A binder for this EAL domain-containing protein from Enterobacterales faced a mixed chemical problem: covering nonpolar side chains on strands and a helix while accommodating the charged and polar groups among them. All structures were computer models, and all effects on binding were predicted from them rather than measured.

Target sequence: MIITSFIAEPIMTTSGQLVGCELLTRFHCQDLPVLNSKYFIMAMDNERKRELLTRQLQAIELRASWFRDHRLFCTVNVDTLQARLCVYDSGITHLLDKLEFVRLEISEDFEGLELGIDHPVLRTMLNVGYRLFLDDLGSGRANVAALTTGCYEGLC

Starting minibinder, 86 residues: GIVVEMEIEDGKPNIKIDVDDDDDDLSEEERRRINILLSLLFNYYFMEDEDFDEDDLDGKKFKAYFDDDGNAVVETDDGTRIIKVN

Backbone model:
Amino acid sequence: MIITSFIAEPIMTTSGQLVGCELLTRFHCQDLPVLNSKYFIMAMDNERKRELLTRQLQAIELRASWFRDHRLFCTVNVDTLQARLCVYDSGITHLLDKLEFVRLEISEDFEGLELGIDHPVLRTMLNVGYRLFLDDLGSGRANVAALTTGCYEGLC
Amino acid sequence: GIVVEMEIEDGKPNIKIDVDDDDDDLSEEERRRINILLSLLFNYYFMEDEDFDEDDLDGKKFKAYFDDDGNAVVETDDGTRIIKVN
Repeated sequence: MIITSFIAEPIMTTSGQLVGCELLTRFHCQDLPVLNSKYFIMAMDNERKRELLTRQLQAIELRASWFRDHRLFCTVNVDTLQARLCVYDSGITHLLDKLEFVRLEISEDFEGLELGIDHPVLRTMLNVGYRLFLDDLGSGRANVAALTTGCYEGLC
Repeated sequence: GIVVEMEIEDGKPNIKIDVDDDDDDLSEEERRRINILLSLLFNYYFMEDEDFDEDDLDGKKFKAYFDDDGNAVVETDDGTRIIKVN
């Protein structure tokens, strides 16, 4: 039996001012933590990934007044399939439309990341008004083209 | 040292961070320690999610810091937890 829970990791300026958080997901199998949540999510089928993203956004929605009142953003990690869902799935687009303070965090191992704004899904996400963050640039395969096209608002 | 306080006002966290070193920028280690303490306090707001109700938490106070052994300490209205951070 897999138990899913959410935690929030703070995002601060170099002077220590809280500006947002990253929503992270933890999994437990019979009281034992799953040590690599990213790998566990990667192994999910498409419907489980859709359900997870929906649950993440719903958990954020329950707390939306905090983010708005304190001018905080919240990053949510999306893989290649989930990025498509953010554009084409009506349930997820509806949730994102209500959550203006949410930013979508793209990992450095995202398929086609080197294309930057020429990536059709990333371009569509920007055209509809989503704000994108690039995850962990210092250890990844992000290239100069992705950074210089200005498709990302910040690095985490 | 570093002290992080969280008070729930109108069902929402109000965060106060107190650091002895008042330089304009924090060191990388100071930011890491604040991150750990904040993450622990945010668990009270996020992880108990299934019946989330802002009124259930309203008025609660939390204080977090590191003890002399390097363990994180979280003081709540109901008691104190000590969390070993490796």

## Round 1: P13W/Y45E

P13W/Y45E was predicted to be strongly affinity-reducing. In the starting design, the first incumbent, binder Pro13 and Tyr45 both lay against target Trp66, and Tyr45 also against target Arg63. The variant had no reliable pose. Added bulk at 13 or a charge replacing the ring at 45 may have disrupted this packing.

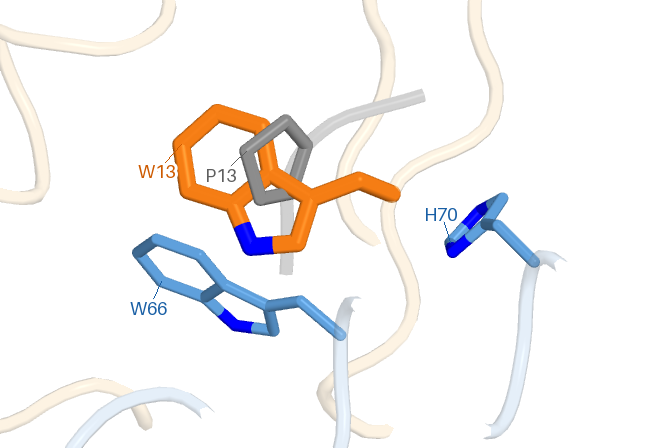
P13W near target Trp66 and His70, with the old side chain gray, the new one orange and target residues blue. Dashes in these pictures mark polar contacts in a single prediction; a bond that most other predictions lack is treated as absent in the text.

## Round 2: D51E/E54A

In the model, D51E/E54A seemed to hurt binding badly. Binder loop residue Asp51 had no stable target contact, and Glu54 only grazed target Leu62 and Ser65. Such sparse contacts did not explain why the variant could not be placed confidently.

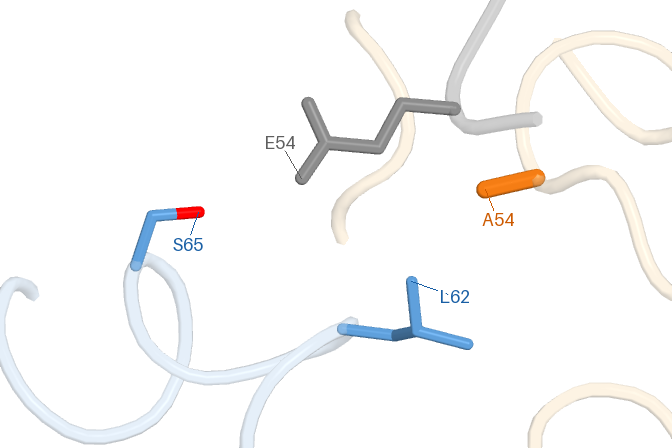
E54A near target Leu62 and Ser65.

## Round 3: L38M/M47D

Once L38M/M47D was made, the binder was expected to grip far more loosely than the incumbent. In the binder's helix, Leu38 had rested on target Pro10 and Met12, while Met47 brushed target Ser5, Phe6 and Ile7. No dependable pose emerged, perhaps because leucine's branched shape mattered or because aspartate brought charge beside nonpolar residues.

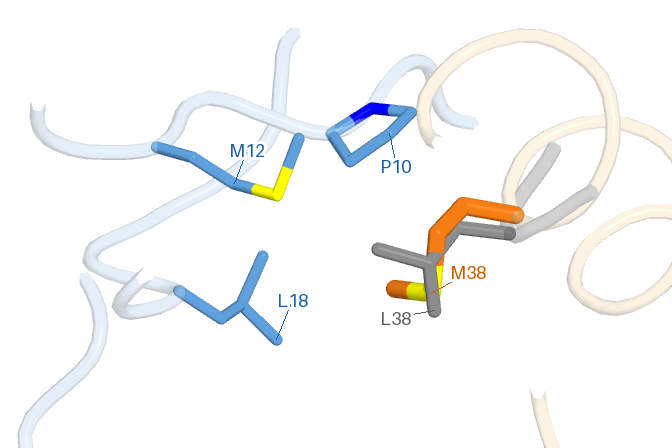
L38M near target Pro10, Met12 and Leu18.

## Round 4: F42L/N43S

For F42L/N43S, predicted binding improved, and this variant became the incumbent. Binder helix residue Phe42 had contacted target Ala8, Pro10, Leu18 and Trp66; the smaller leucine kept Ala8 and Trp66. Serine at 43 gave up a faint contact with target Ile7.

Elsewhere, binder Leu38 gained packing against target Leu18 and binder Asp49 against target Ala59, while binder Leu26 and Asn35 lost some. The helix may have settled more comfortably, but neither mutation could be credited alone.

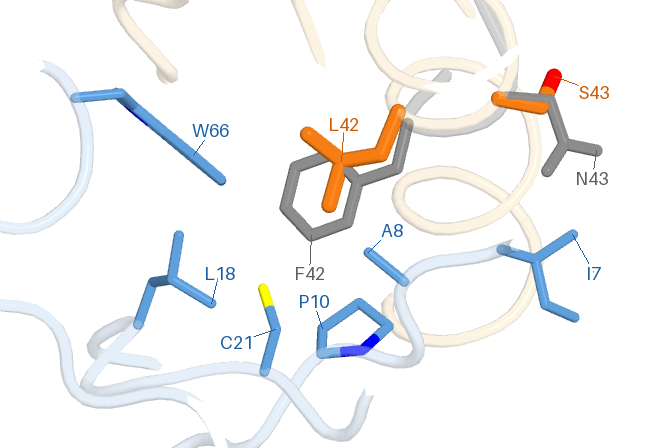
F42L/N43S near target Ile7, Ala8, Pro10, Leu18 and Trp66.

## Round 5: K12N/D49S

Under K12N/D49S, the modelled interaction was disfavoured. Binder strand residue Lys12 had formed a salt bridge with target Asp69; asparagine lost it, although it hydrogen-bonded to target Ser65. Serine at loop position 49 lost aspartate's salt bridge with target Arg63 and its packing against target Ala59 and Leu62. Either missing charge pair could have contributed.

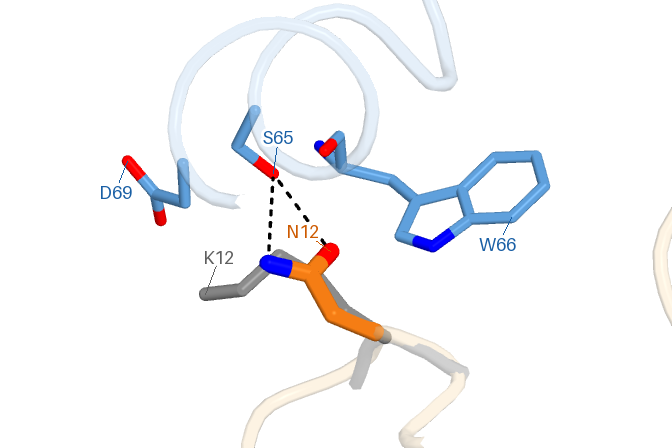
K12N near target Ser65, Trp66 and Asp69.

## Round 6: K12N/T80I

The computed verdict on K12N/T80I was affinity-reducing. Binder Asn12 again exchanged the bridge to target Asp69 for a hydrogen bond to target Ser65. Binder position 80 made no lasting target contact in either form, so position 12 was the likelier cause.

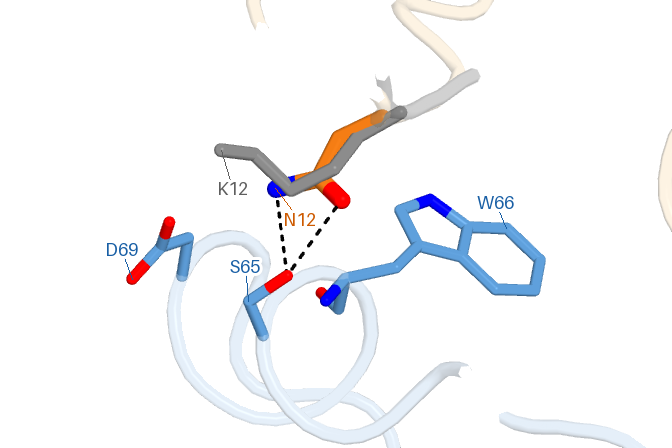
K12N beside target Ser65, Trp66 and Asp69.

## Round 7: K12N/N14D

K12N/N14D seemed to hurt predicted binding. Binder strand position 14 only skimmed target His70 before and after, while Asn12 again lacked the bridge to target Asp69. Although K12N was never tested alone, its repeated setbacks suggested that a short, neutral amide could not replace lysine's reach and charge.

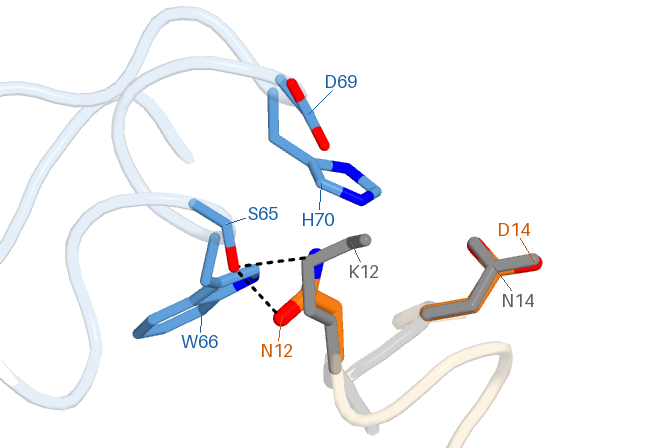
K12N/N14D near target Ser65, Trp66, Asp69 and His70.

## Round 8: D25P/L26F

With D25P/L26F made, the binder was expected to grip about as tightly as the incumbent, which stayed. In this binder loop, proline replaced Asp25's hydrogen bond to target Thr14 with packing. Phe26 kept the backbone hydrogen bond to Thr14 and added contact with target Gly16. Gains and losses may have cancelled.

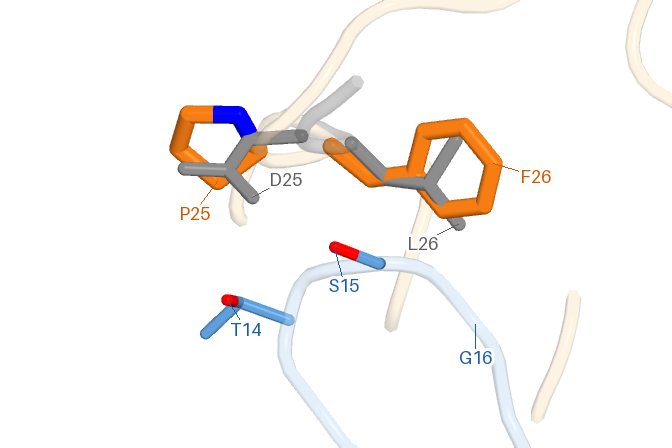
D25P/L26F near target Thr14, Ser15 and Gly16.

## Round 9: N14G/L42N

For N14G/L42N, computed binding deteriorated sharply, and no trustworthy pose remained. Binder Leu42 had touched target Ala8 and Trp66, a nonpolar surface unlikely to repay asparagine for shedding water. Glycine at 14, near target His70, might also have loosened the binder's strand.

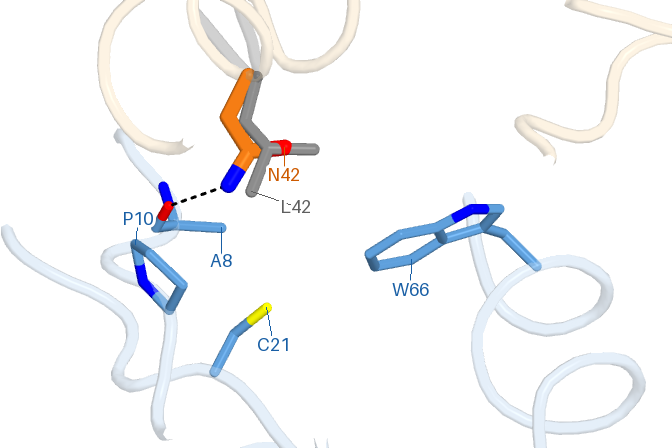
L42N near target Ala8, Pro10, Cys21 and Trp66.

## Round 10: I17T/R31Y

Under I17T/R31Y, the predicted interaction was essentially unaffected, and the incumbent stood. Binder helix residue Arg31 had leaned on target Thr14; tyrosine instead lay against target Met12 and hydrogen-bonded to its backbone. Binder Thr17 lost isoleucine's marginal contact with that methionine, possibly offsetting a benefit from the ring.

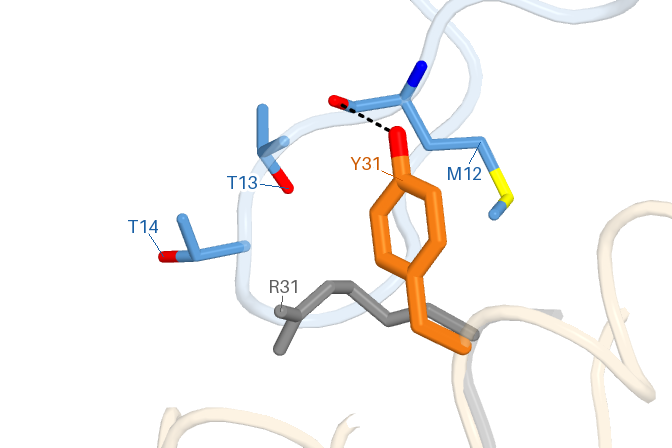
R31Y near target Met12, Thr13 and Thr14.

## Round 11: D24N/E54R

D24N/E54R was predicted to be affinity-neutral and was not kept. Both binder loop positions were peripheral: Asn24 lost a glancing contact with target Ser15, and Arg54 still grazed target Leu62. Binder Phe52 lost its packing against target Leu62 and Arg63 without evident net cost.

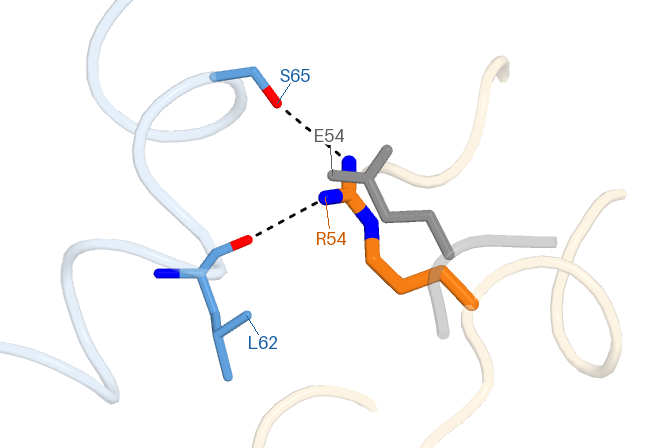
E54R near target Leu62 and Ser65.

## Round 12: P13W/N35Y

P13W/N35Y seemed to hurt modelled binding severely. Binder Pro13 had made backbone hydrogen bonds to target Trp66 and His70, and binder Asn35 had bonded to the backbone of target Pro10. As in round 1, the pose became uncertain, casting suspicion on the bulky tryptophan without clearing its companion mutation.

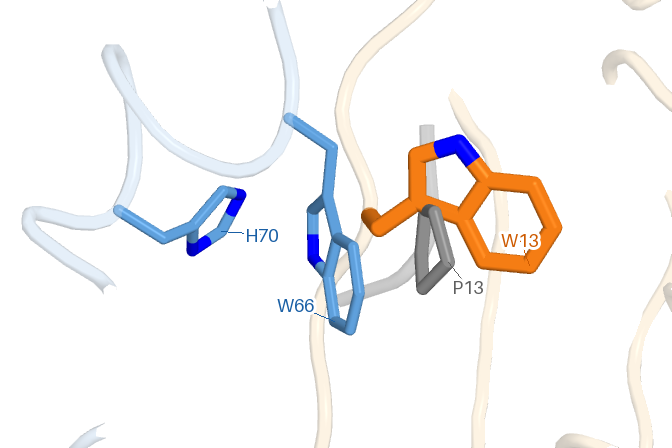
P13W near target Trp66 and His70, with the variant laid onto the earlier design's pose.

## Round 13: K12E/Y45R

Once K12E/Y45R was made, the expected grip was far looser than the incumbent's. Binder Lys12 had paired with target Asp69, and binder Tyr45 had lain against target Arg63 and Trp66. Each mutation could have brought like charges together, though no convincing pose was available to show it.

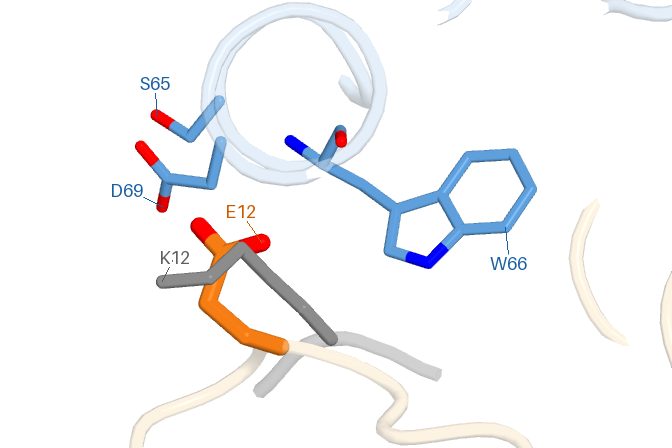
K12E near target Ser65, Trp66 and Asp69.

## Round 14: L26A/F52R

For L26A/F52R, predicted binding deteriorated. Binder Ala26 kept the backbone bond to target Thr14 but lost packing against target Ser15. Binder Phe52 had covered target Leu62 and Arg63, whereas arginine placed a positive charge near Arg63. Repulsion and reduced packing were both plausible causes.

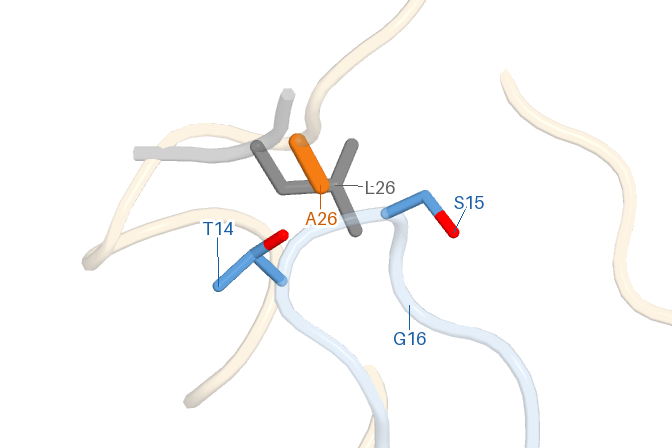
L26A near target Thr14, Ser15 and Gly16.

## Round 15: R31F/D49S

Under R31F/D49S, the computed interaction was favoured, and the variant became the incumbent. Binder position 31 moved from target Thr14 to Met12, whose nonpolar side chain suits an aromatic ring. Binder Ser49 gave up the salt bridge to target Arg63 but made a backbone hydrogen bond to it and touched target Phe6.

Binder Glu48 also gained a backbone bond to Arg63, and binder Ser39 bonded to target Glu9, while binder Asn35 lost its bond to target Pro10. Since D49S had appeared in a losing pair and an aromatic 31 in a neutral one, the benefit may have depended on the combination.

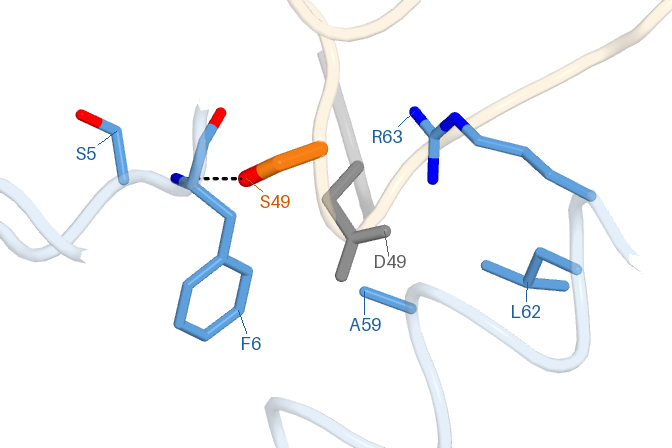
D49S near target Phe6, Ala59, Leu62 and Arg63.

## Round 16: D24E/L42M

The prediction for D24E/L42M was strongly affinity-reducing. Binder position 24 still only brushed target Ser15. Binder Leu42 had rested on target Trp66, but methionine lay against target Ala8, Pro10 and Cys21 instead. Binder Glu48 lost its bond to target Arg63, and binder Glu50 its packing against target Arg55. The longer side chain may have shifted the interface, although its effect was not isolated.

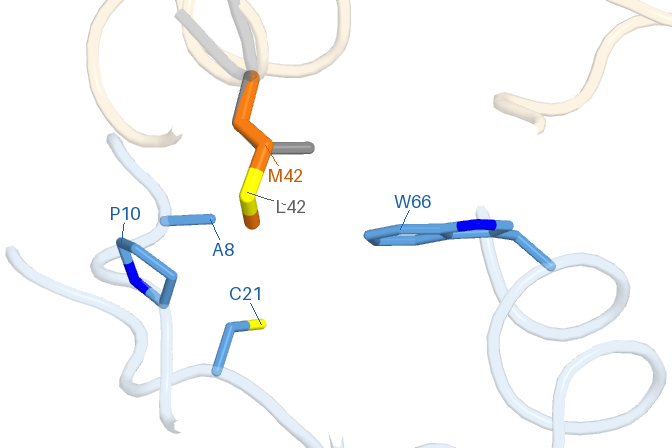
L42M near target Ala8, Pro10, Cys21 and Trp66.

## What the predictions favoured

The best design came from round 15 and carried R31F/F42L/N43S/D49S. It was predicted to bind far better than the start, with a confidently modelled interface.

Final sequence: GIVVEMEIEDGKPNIKIDVDDDDDDLSEEEFRRINILLSLLLSYYFMESEDFDEDDLDGKKFKAYFDDDGNAVVETDDGTRIIKVN

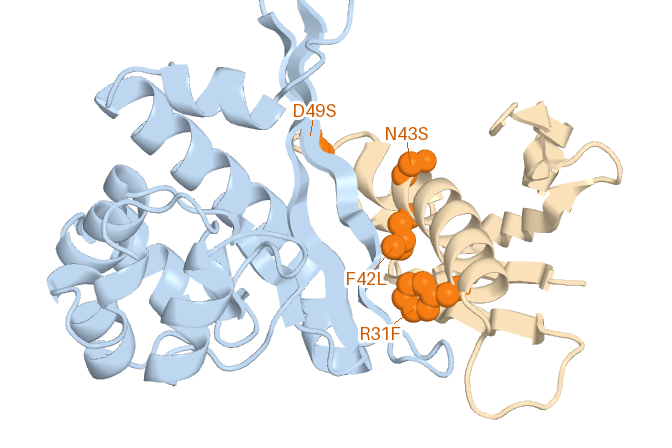
The final complex, with the target pale blue, the binder pale orange and side chains that differ from the start as orange spheres.

The predictions favoured surrounding target Trp66 with proline at binder position 13, leucine at 42 and aromatic rings at 45 and 46. Nonpolar binder residues at 31, 34 and 38 covered target Met12 and Pro10. Around this core, the preferred design paired binder Lys12 with target Asp69 and binder Glu50 with target Arg55, with backbone bonds from binder 26 to target Thr14 and from binder Glu48 and Ser49 to target Arg63.

With the caution that mutations came in pairs, the predictions argued against tryptophan at binder position 13, losing the positive charge at 12, asparagine or methionine at 42, either charge at 45, and arginine at 52 beside target Arg63.